# Mutating a minibinder against an NTF2-related export protein

The starting design is an 89-residue helical minibinder that rests its second and third helices on an NTF2-related export protein from Chelicerata.

Target: MTDKRSKVDLSGQSGIDFSKLFYETMDKKRHLVSNLYLDTATLVWNGNPYQGKENISKFYETLPVSSTDIRSVDAQPILDEYVQGQTTVLVSVSGIVKFTGRSSTLYSESFLLTAQQGSSGNVWKIVSDCFRFHETLS

Starting binder: SKEEVIRIKRDIIEFLKENYSEEVQEYFRDRFRILEDPEKMFEYADSLEDALAAIFQNALARGLLSEEDIRRLFEELGDEYGPLLRRII

Predicted starting complex, target first:
């Protein structure tokens, strides 16, 4: 009777934990952030596509040092029938990012995550990532 | 300027060819290639100098270059790039 609520609860906590790990890695250990992606992952960054974790890594390493303040995280499971039974979570993040040399900027980012079985339980990897800056209304 | 960025990228690669492994050279070539396409550039970057500094900072983090290596490179490049060096180190 509580199976759907239990899946939502697990997805929510996994989305929050993943987002914290992702931005800590992006801000503090930029060269490792591509390890959070599948080899075949896709990033769309302000409308510019990057295919494969190698290309994503190369792009990220051209970005200045960043500091990120997460403001909201929403996560929802994707129904098994749409993803061939793989555990898949859509995570939507909004926050503020400050790149060195720039003013703080509002952004949104969505992750499509899949779980892989690791030695200590599930390991989350990014299948698809979309990031966009939002302009401040004057 | 664009011409200055093209020149400094070329000088960096030339220095790396003479002194460093293929792995280090490939790291910089691959990331510099991204900077050659203005439409794929970080659209909100203040300058290409920020992107160059990031590339060096990540080379340090990977252990591809030491701080001493970077100081030697910038000594060869000249004093005019002191502000970029300070942004890296």
């Amino acid at each position: 009777m509580t199976d759907k609520r239990s899946k939502v609860d697990l997805s929510g906590q996994s989305g929050i934990d993943f987002s914290k790990l992702f931005y800590e890695t992006m801000d503090k250990k930029r060269h490792l952030v591509s390890n959070l992606y599948l080899d075949t992952a896709t990033l769309v960054w302000n409308g510019n596509p990057y295919q494969g974790k190698e290309n994503i890594s190369k792009f990220y390493e051209t970005l200045p040092v960043s500091s990120t303040d997460i403001r909201s995280v929403d996560a929802q499971p994707i129904l098994d029938e749409y993803v061939q039974g793989q555990t898949t979570v859509l995570v939507s993040v909004s926050g503020i990012v400050k790149f060195t040399g720039r003013s703080s900027t509002l952004y949104s980012e969505s992750f499509l995550l899949t779980a892989q079985q690791g030695s200590s339980g599930n390991v989350w990897k990014i299948v698809s990532d979309c990031f966009r800056f939002h302009e401040t209304l004057s | 300027s664009k011409e200055e960025v093209i020149r400094i990228k070329r000088d960096i690669i030339e220095f790396l060819k003479e002194n460093y492994s293929e792995e280090v050279q490939e790291y910089f070539r691959d990331r510099f290639r991204i900077l050659e396409d203005p439409e794929k550039m970080f659209e909100y970057a203040d300058s290409l100098e920020d992107a160059l500094a990031a590339i060096f900072q990540n080379a340090l983090a990977r252990g591809l270059l030491s701080e001493e290596d970077i100081r030697r490179l910038f000594e060869e490049l000249g004093d005019e790039y002191g502000p970029l060096l300070r942004r890296i180190i």

Binder helix 2 lies along a target helix, with I34 against target K58, F59 and T62, and L35 against T62. Beside them, binder D30 and R31 form salt bridges with target K58 and E61. Helix 3 reaches from target P64 across T62 to R30 and H31.

All structures and outcomes here come from model predictions, and none has been measured. Each candidate is compared with the parent, the best design so far.

## I34V, E39F and A54N

If the binder is given I34V, E39F and A54N, it is predicted to bind worse. In the parent, I34 meets the target helix, loop residue E39 grazes target N48, and A54 sits against target T62 and L63. The candidate has no reliable pose, and the mutations' effects cannot be separated.

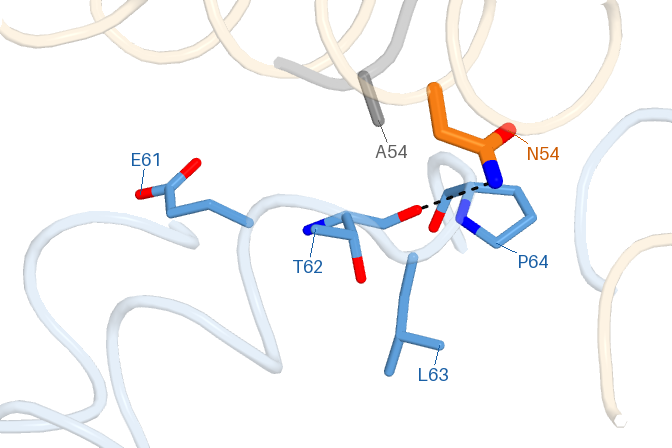
A54N near target E61, T62, L63 and P64, with the old side chain gray, the new one orange and target residues blue. Dashes in these pictures mark polar contacts in a single prediction; some don't hold up in repeat predictions, and the text doesn't count them.

## E39F

When E39F is introduced alone, the predicted complex is weaker. It replaces a charge at the rim, near target N48, with an aromatic ring, and the model cannot place the result confidently. Perhaps the ring finds no partner in this parent, but glutamate's faint contact explains little.

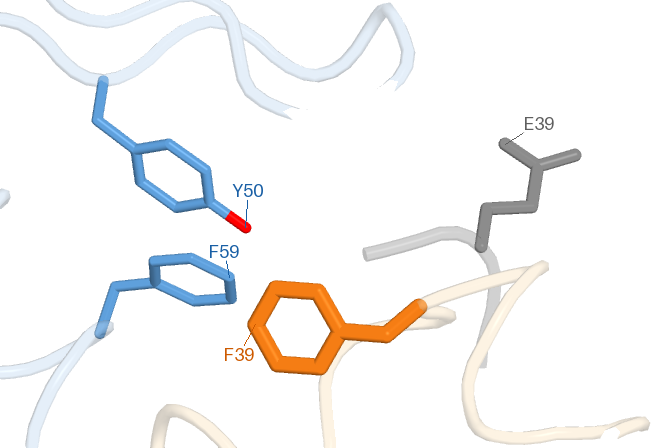
E39F with target Y50 and F59.

## S47F

Computed scoring places S47F above the parent. The helix 3 serine has no stable target contact, whereas phenylalanine reaches target P64 and R102. Aromatic rings pair well with proline and arginine, which plausibly outweighs binder A54 losing touch with target T62 and L63. S47F is carried forward.

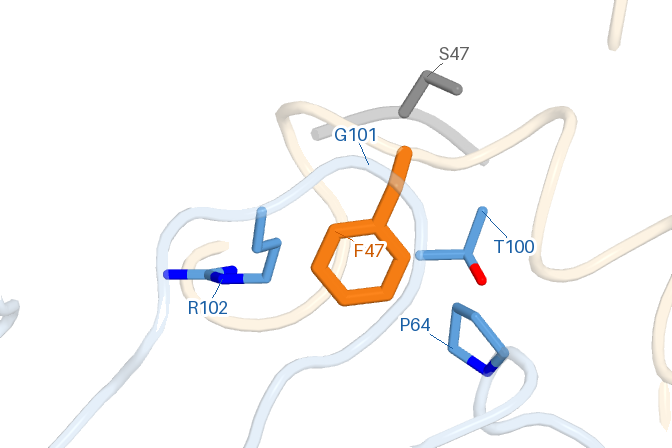
S47F with target P64, T100, G101 and R102.

## I55D

Note on I55D: predicted binding drops sharply. I55, in helix 3, rests against target T62, and with aspartate there is no dependable pose. The likely cost is burying a charge where a hydrophobic side chain fits.

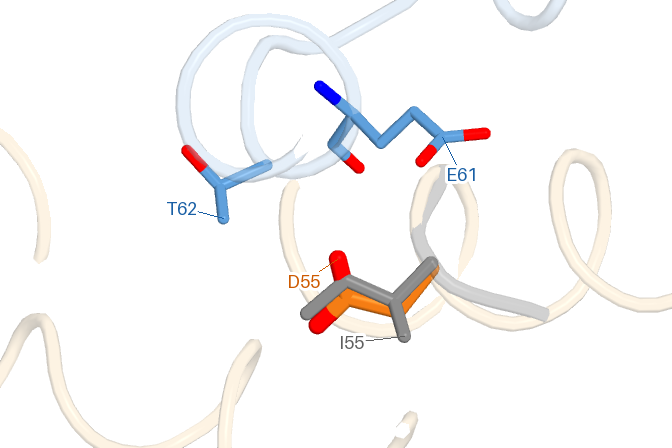
I55D laid onto the parent's pose, with target E61 and T62.

## K40Y

Given K40Y, the binder is predicted to bind better. The loop lysine hydrogen-bonds to target Y50 and lies against Y50 and F59. Tyrosine gives up Y50, keeps F59 and hydrogen-bonds to the backbone of target T62. A rigid ring with a polar tip may suit this partly aromatic surface better than a flexible charge. K40Y is kept.

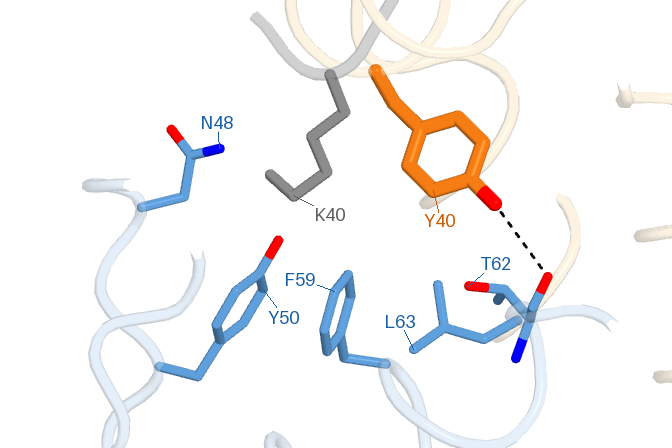
K40Y with target N48, Y50, F59, T62 and L63.

## A51Y

With A51Y introduced, the modelled complex is much weaker. This helix 3 alanine only brushes target T62 and P64, and the tyrosine candidate cannot be placed reliably. The gap is probably too narrow for a ring, so light contact need not mean spare room.

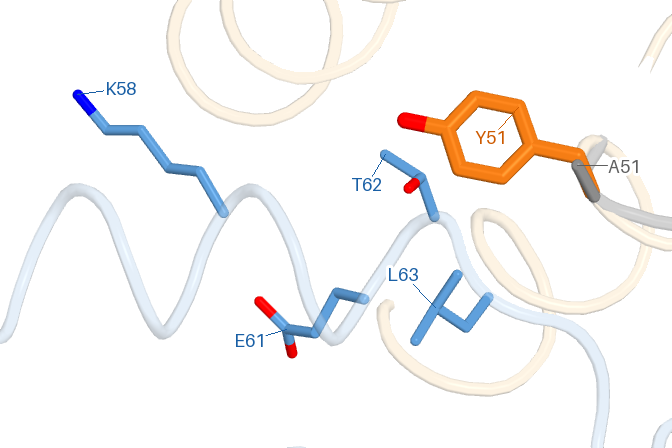
A51Y laid onto the parent's pose, with target K58, E61, T62 and L63.

## A61S

The prediction for A61S falls below the parent. Alanine and serine both touch target H31 from helix 3, so the contacts do not explain the drop. Serine's greater polarity or lower helix propensity may contribute.

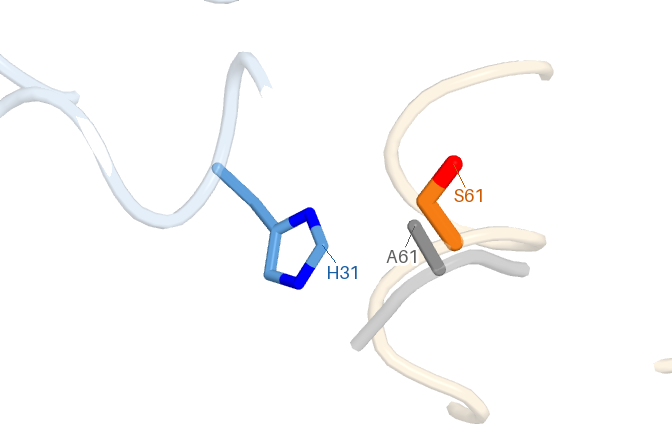
A61S with target H31.

## R62L

Note on R62L: expected binding falls steeply. From helix 3, R62 lies against target H31, hydrogen-bonds to S57 and forms a salt bridge with E61. Leucine can make neither polar interaction, which is probably why no convincing pose remains.

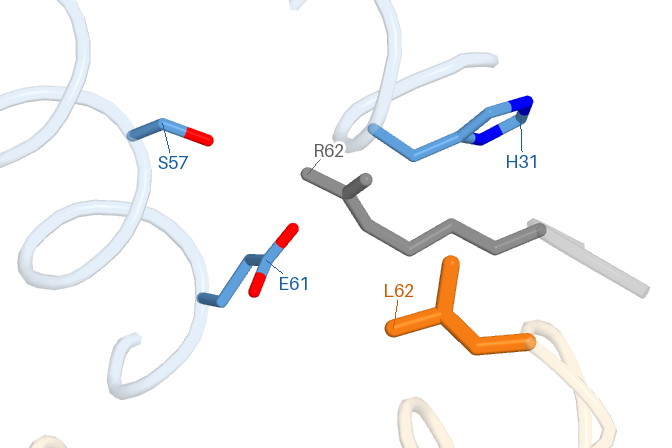
R62L with target H31, S57 and E61.

## Y27D, D30E and F47L

If the binder receives Y27D, D30E and F47L, it is expected to bind far worse, and its pose becomes uncertain. Y27D puts an acid near target E61, D30E lengthens the salt-bridge partner of target K58, and F47L removes the ring from target P64 and R102. Any of these could be responsible.

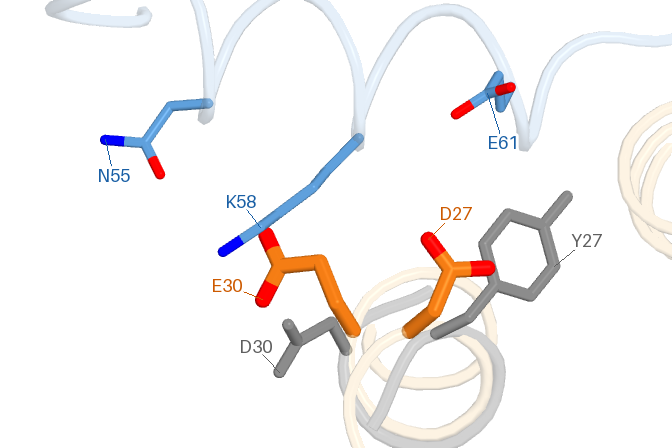
D30E and Y27D laid onto the parent's pose, with target N55, K58 and E61.

## Y27L

When Y27L is introduced, the predicted complex is much weaker, with no trustworthy pose. Y27, in helix 2, only skims target E61, too little to account for this. Since both candidates that replace it fare badly, the tyrosine may support the binder's own structure.

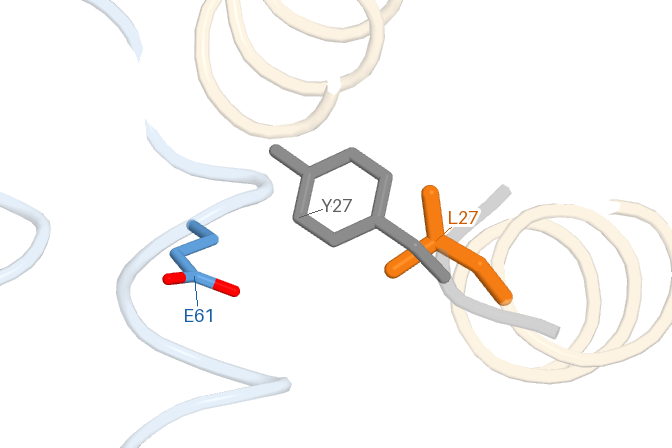
Y27L with target E61.

## D50A

Computed scoring puts D50A above the parent. At this helix 3 position, aspartate and alanine both touch target P64 and T100. The difference shows nearby: binder A51 and A54 settle onto P64, and N58 hydrogen-bonds to the backbone of target E61, although L35 loses target T62. Shedding the charge and some bulk seems to let the helix seat more closely. D50A is carried forward.

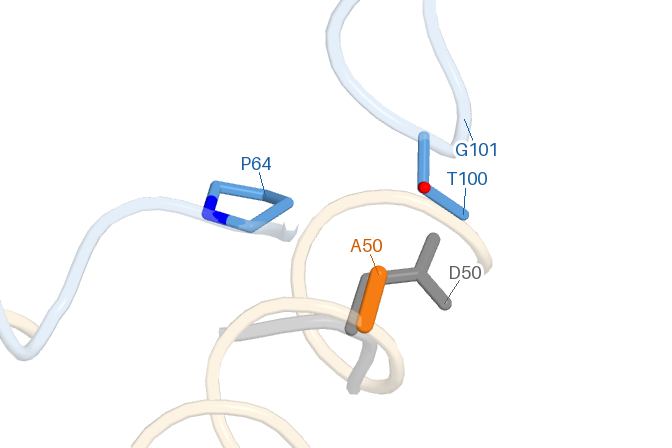
D50A with target P64, T100 and G101.

## A54N

Note on A54N: predicted binding goes down a long way. A54 now rests on target P64, and asparagine leaves the pose unresolved. A larger, polar side chain probably fits poorly where helix 3 runs so close to the target.

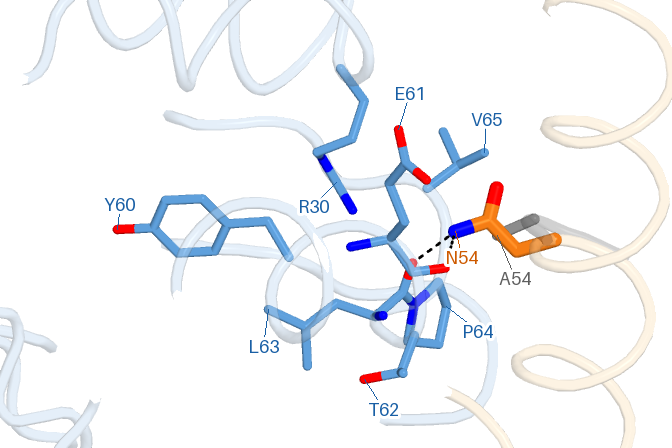
A54N with target R30 and the stretch from Y60 to V65.

## Y44P

With Y44P, the binder is predicted to bind better. The loop tyrosine grazes target R102, and proline merely grazes G101. Around it, binder E43 gains a salt bridge with R102 and F47 picks up G101, while F42 loses R102. Proline restricts the backbone, so the gain may come from a loop that presents its neighbours better. Y44P is kept.

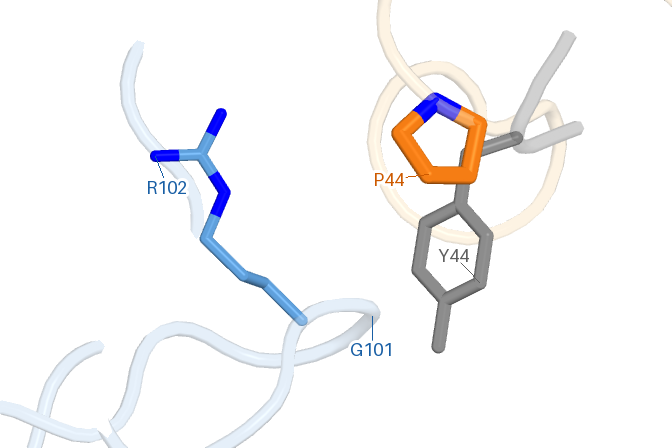
Y44P with target G101 and R102.

## A54N on the Y44P parent

When A54N is introduced here, the modelled complex is far weaker. Alanine still sits on target P64, and asparagine again gives no reliable pose. The loop mutation apparently does nothing to relieve the tight fit.

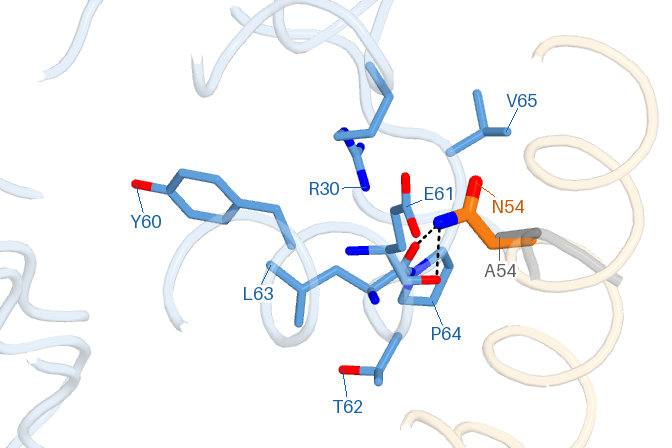
A54N in the Y44P background, with target R30 and Y60 through V65.

## A51S

The prediction for A51S is about level with the parent. Serine keeps alanine's contact with target P64 and adds a hydrogen bond to the T62 backbone, which may only repay the cost of burying a hydroxyl. Together with A51Y, this suggests that size is the main constraint here. The parent keeps alanine.

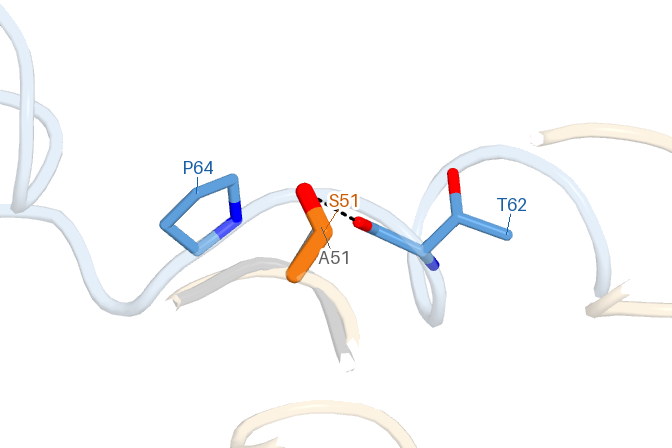
A51S with target T62 and P64.

## Y20Q, I34V and E39F

Note on Y20Q, I34V and E39F: predicted binding goes up. Loop position 20 has no stable target contact with either residue, and V34 retains isoleucine's contacts with target K58, F59 and T62. E39F trades a hydrogen bond to target N48 for packing against the strand residues W45 and F133. Binder L35 also regains target T62, and D37 hydrogen-bonds to target Y50.

The aromatic contact is an appealing explanation, but no mutation is isolated here, and E39F alone is unfavorable in the starting design. The intervening mutations may have repositioned its loop. All three are kept.

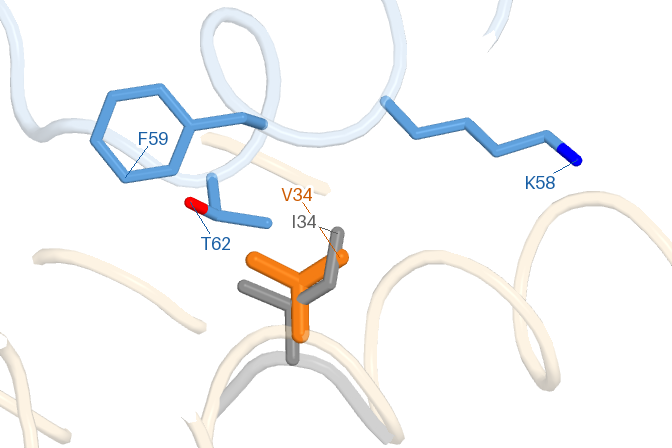
I34V with target K58, F59 and T62.

## The resulting design

The best design carries Y20Q, I34V, E39F, K40Y, Y44P, S47F and D50A. It is predicted to bind far better than the start, with a confidently modelled interface.

Final binder: SKEEVIRIKRDIIEFLKENQSEEVQEYFRDRFRVLEDPFYMFEPADFLEAALAAIFQNALARGLLSEEDIRRLFEELGDEYGPLLRRII

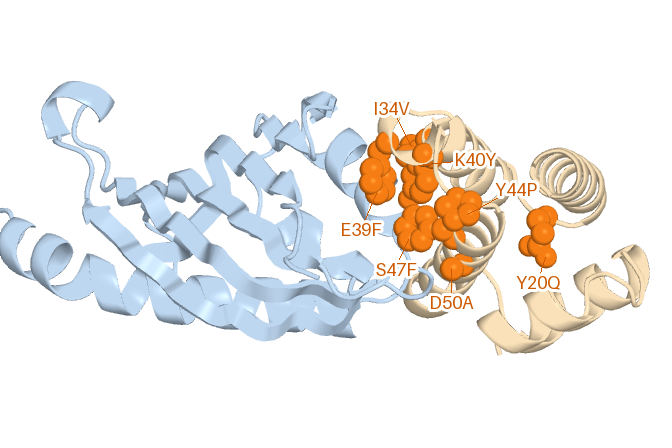
The final complex, with the target pale blue, the binder pale orange and the side chains that differ from the start as orange spheres.

## What this target wants

The predictions favor hydrophobic packing around target F59 and T62, supplied by binder V34, L35 and I55, with Y40 hydrogen-bonding to T62. Around target P64, they favor small residues at binder positions 50, 51 and 54: alanine at each, with serine tolerated at 51. Alanine is also preferred to serine at 61, against target H31.

Aromatic rings are favored farther out, with binder F47 against target P64, G101 and R102 and, in the final context, F39 against target W45 and F133. Proline suits loop position 44. The modelled salt bridges pair binder D30 with target K58, E43 with target R102, and R31 and R62 with target E61, though only R62 is tested by itself.

The predictions argue against an acid at binder position 55, a bulky ring at 51, asparagine at 54, and leucine in place of R62 or Y27, even though Y27 hardly meets the target.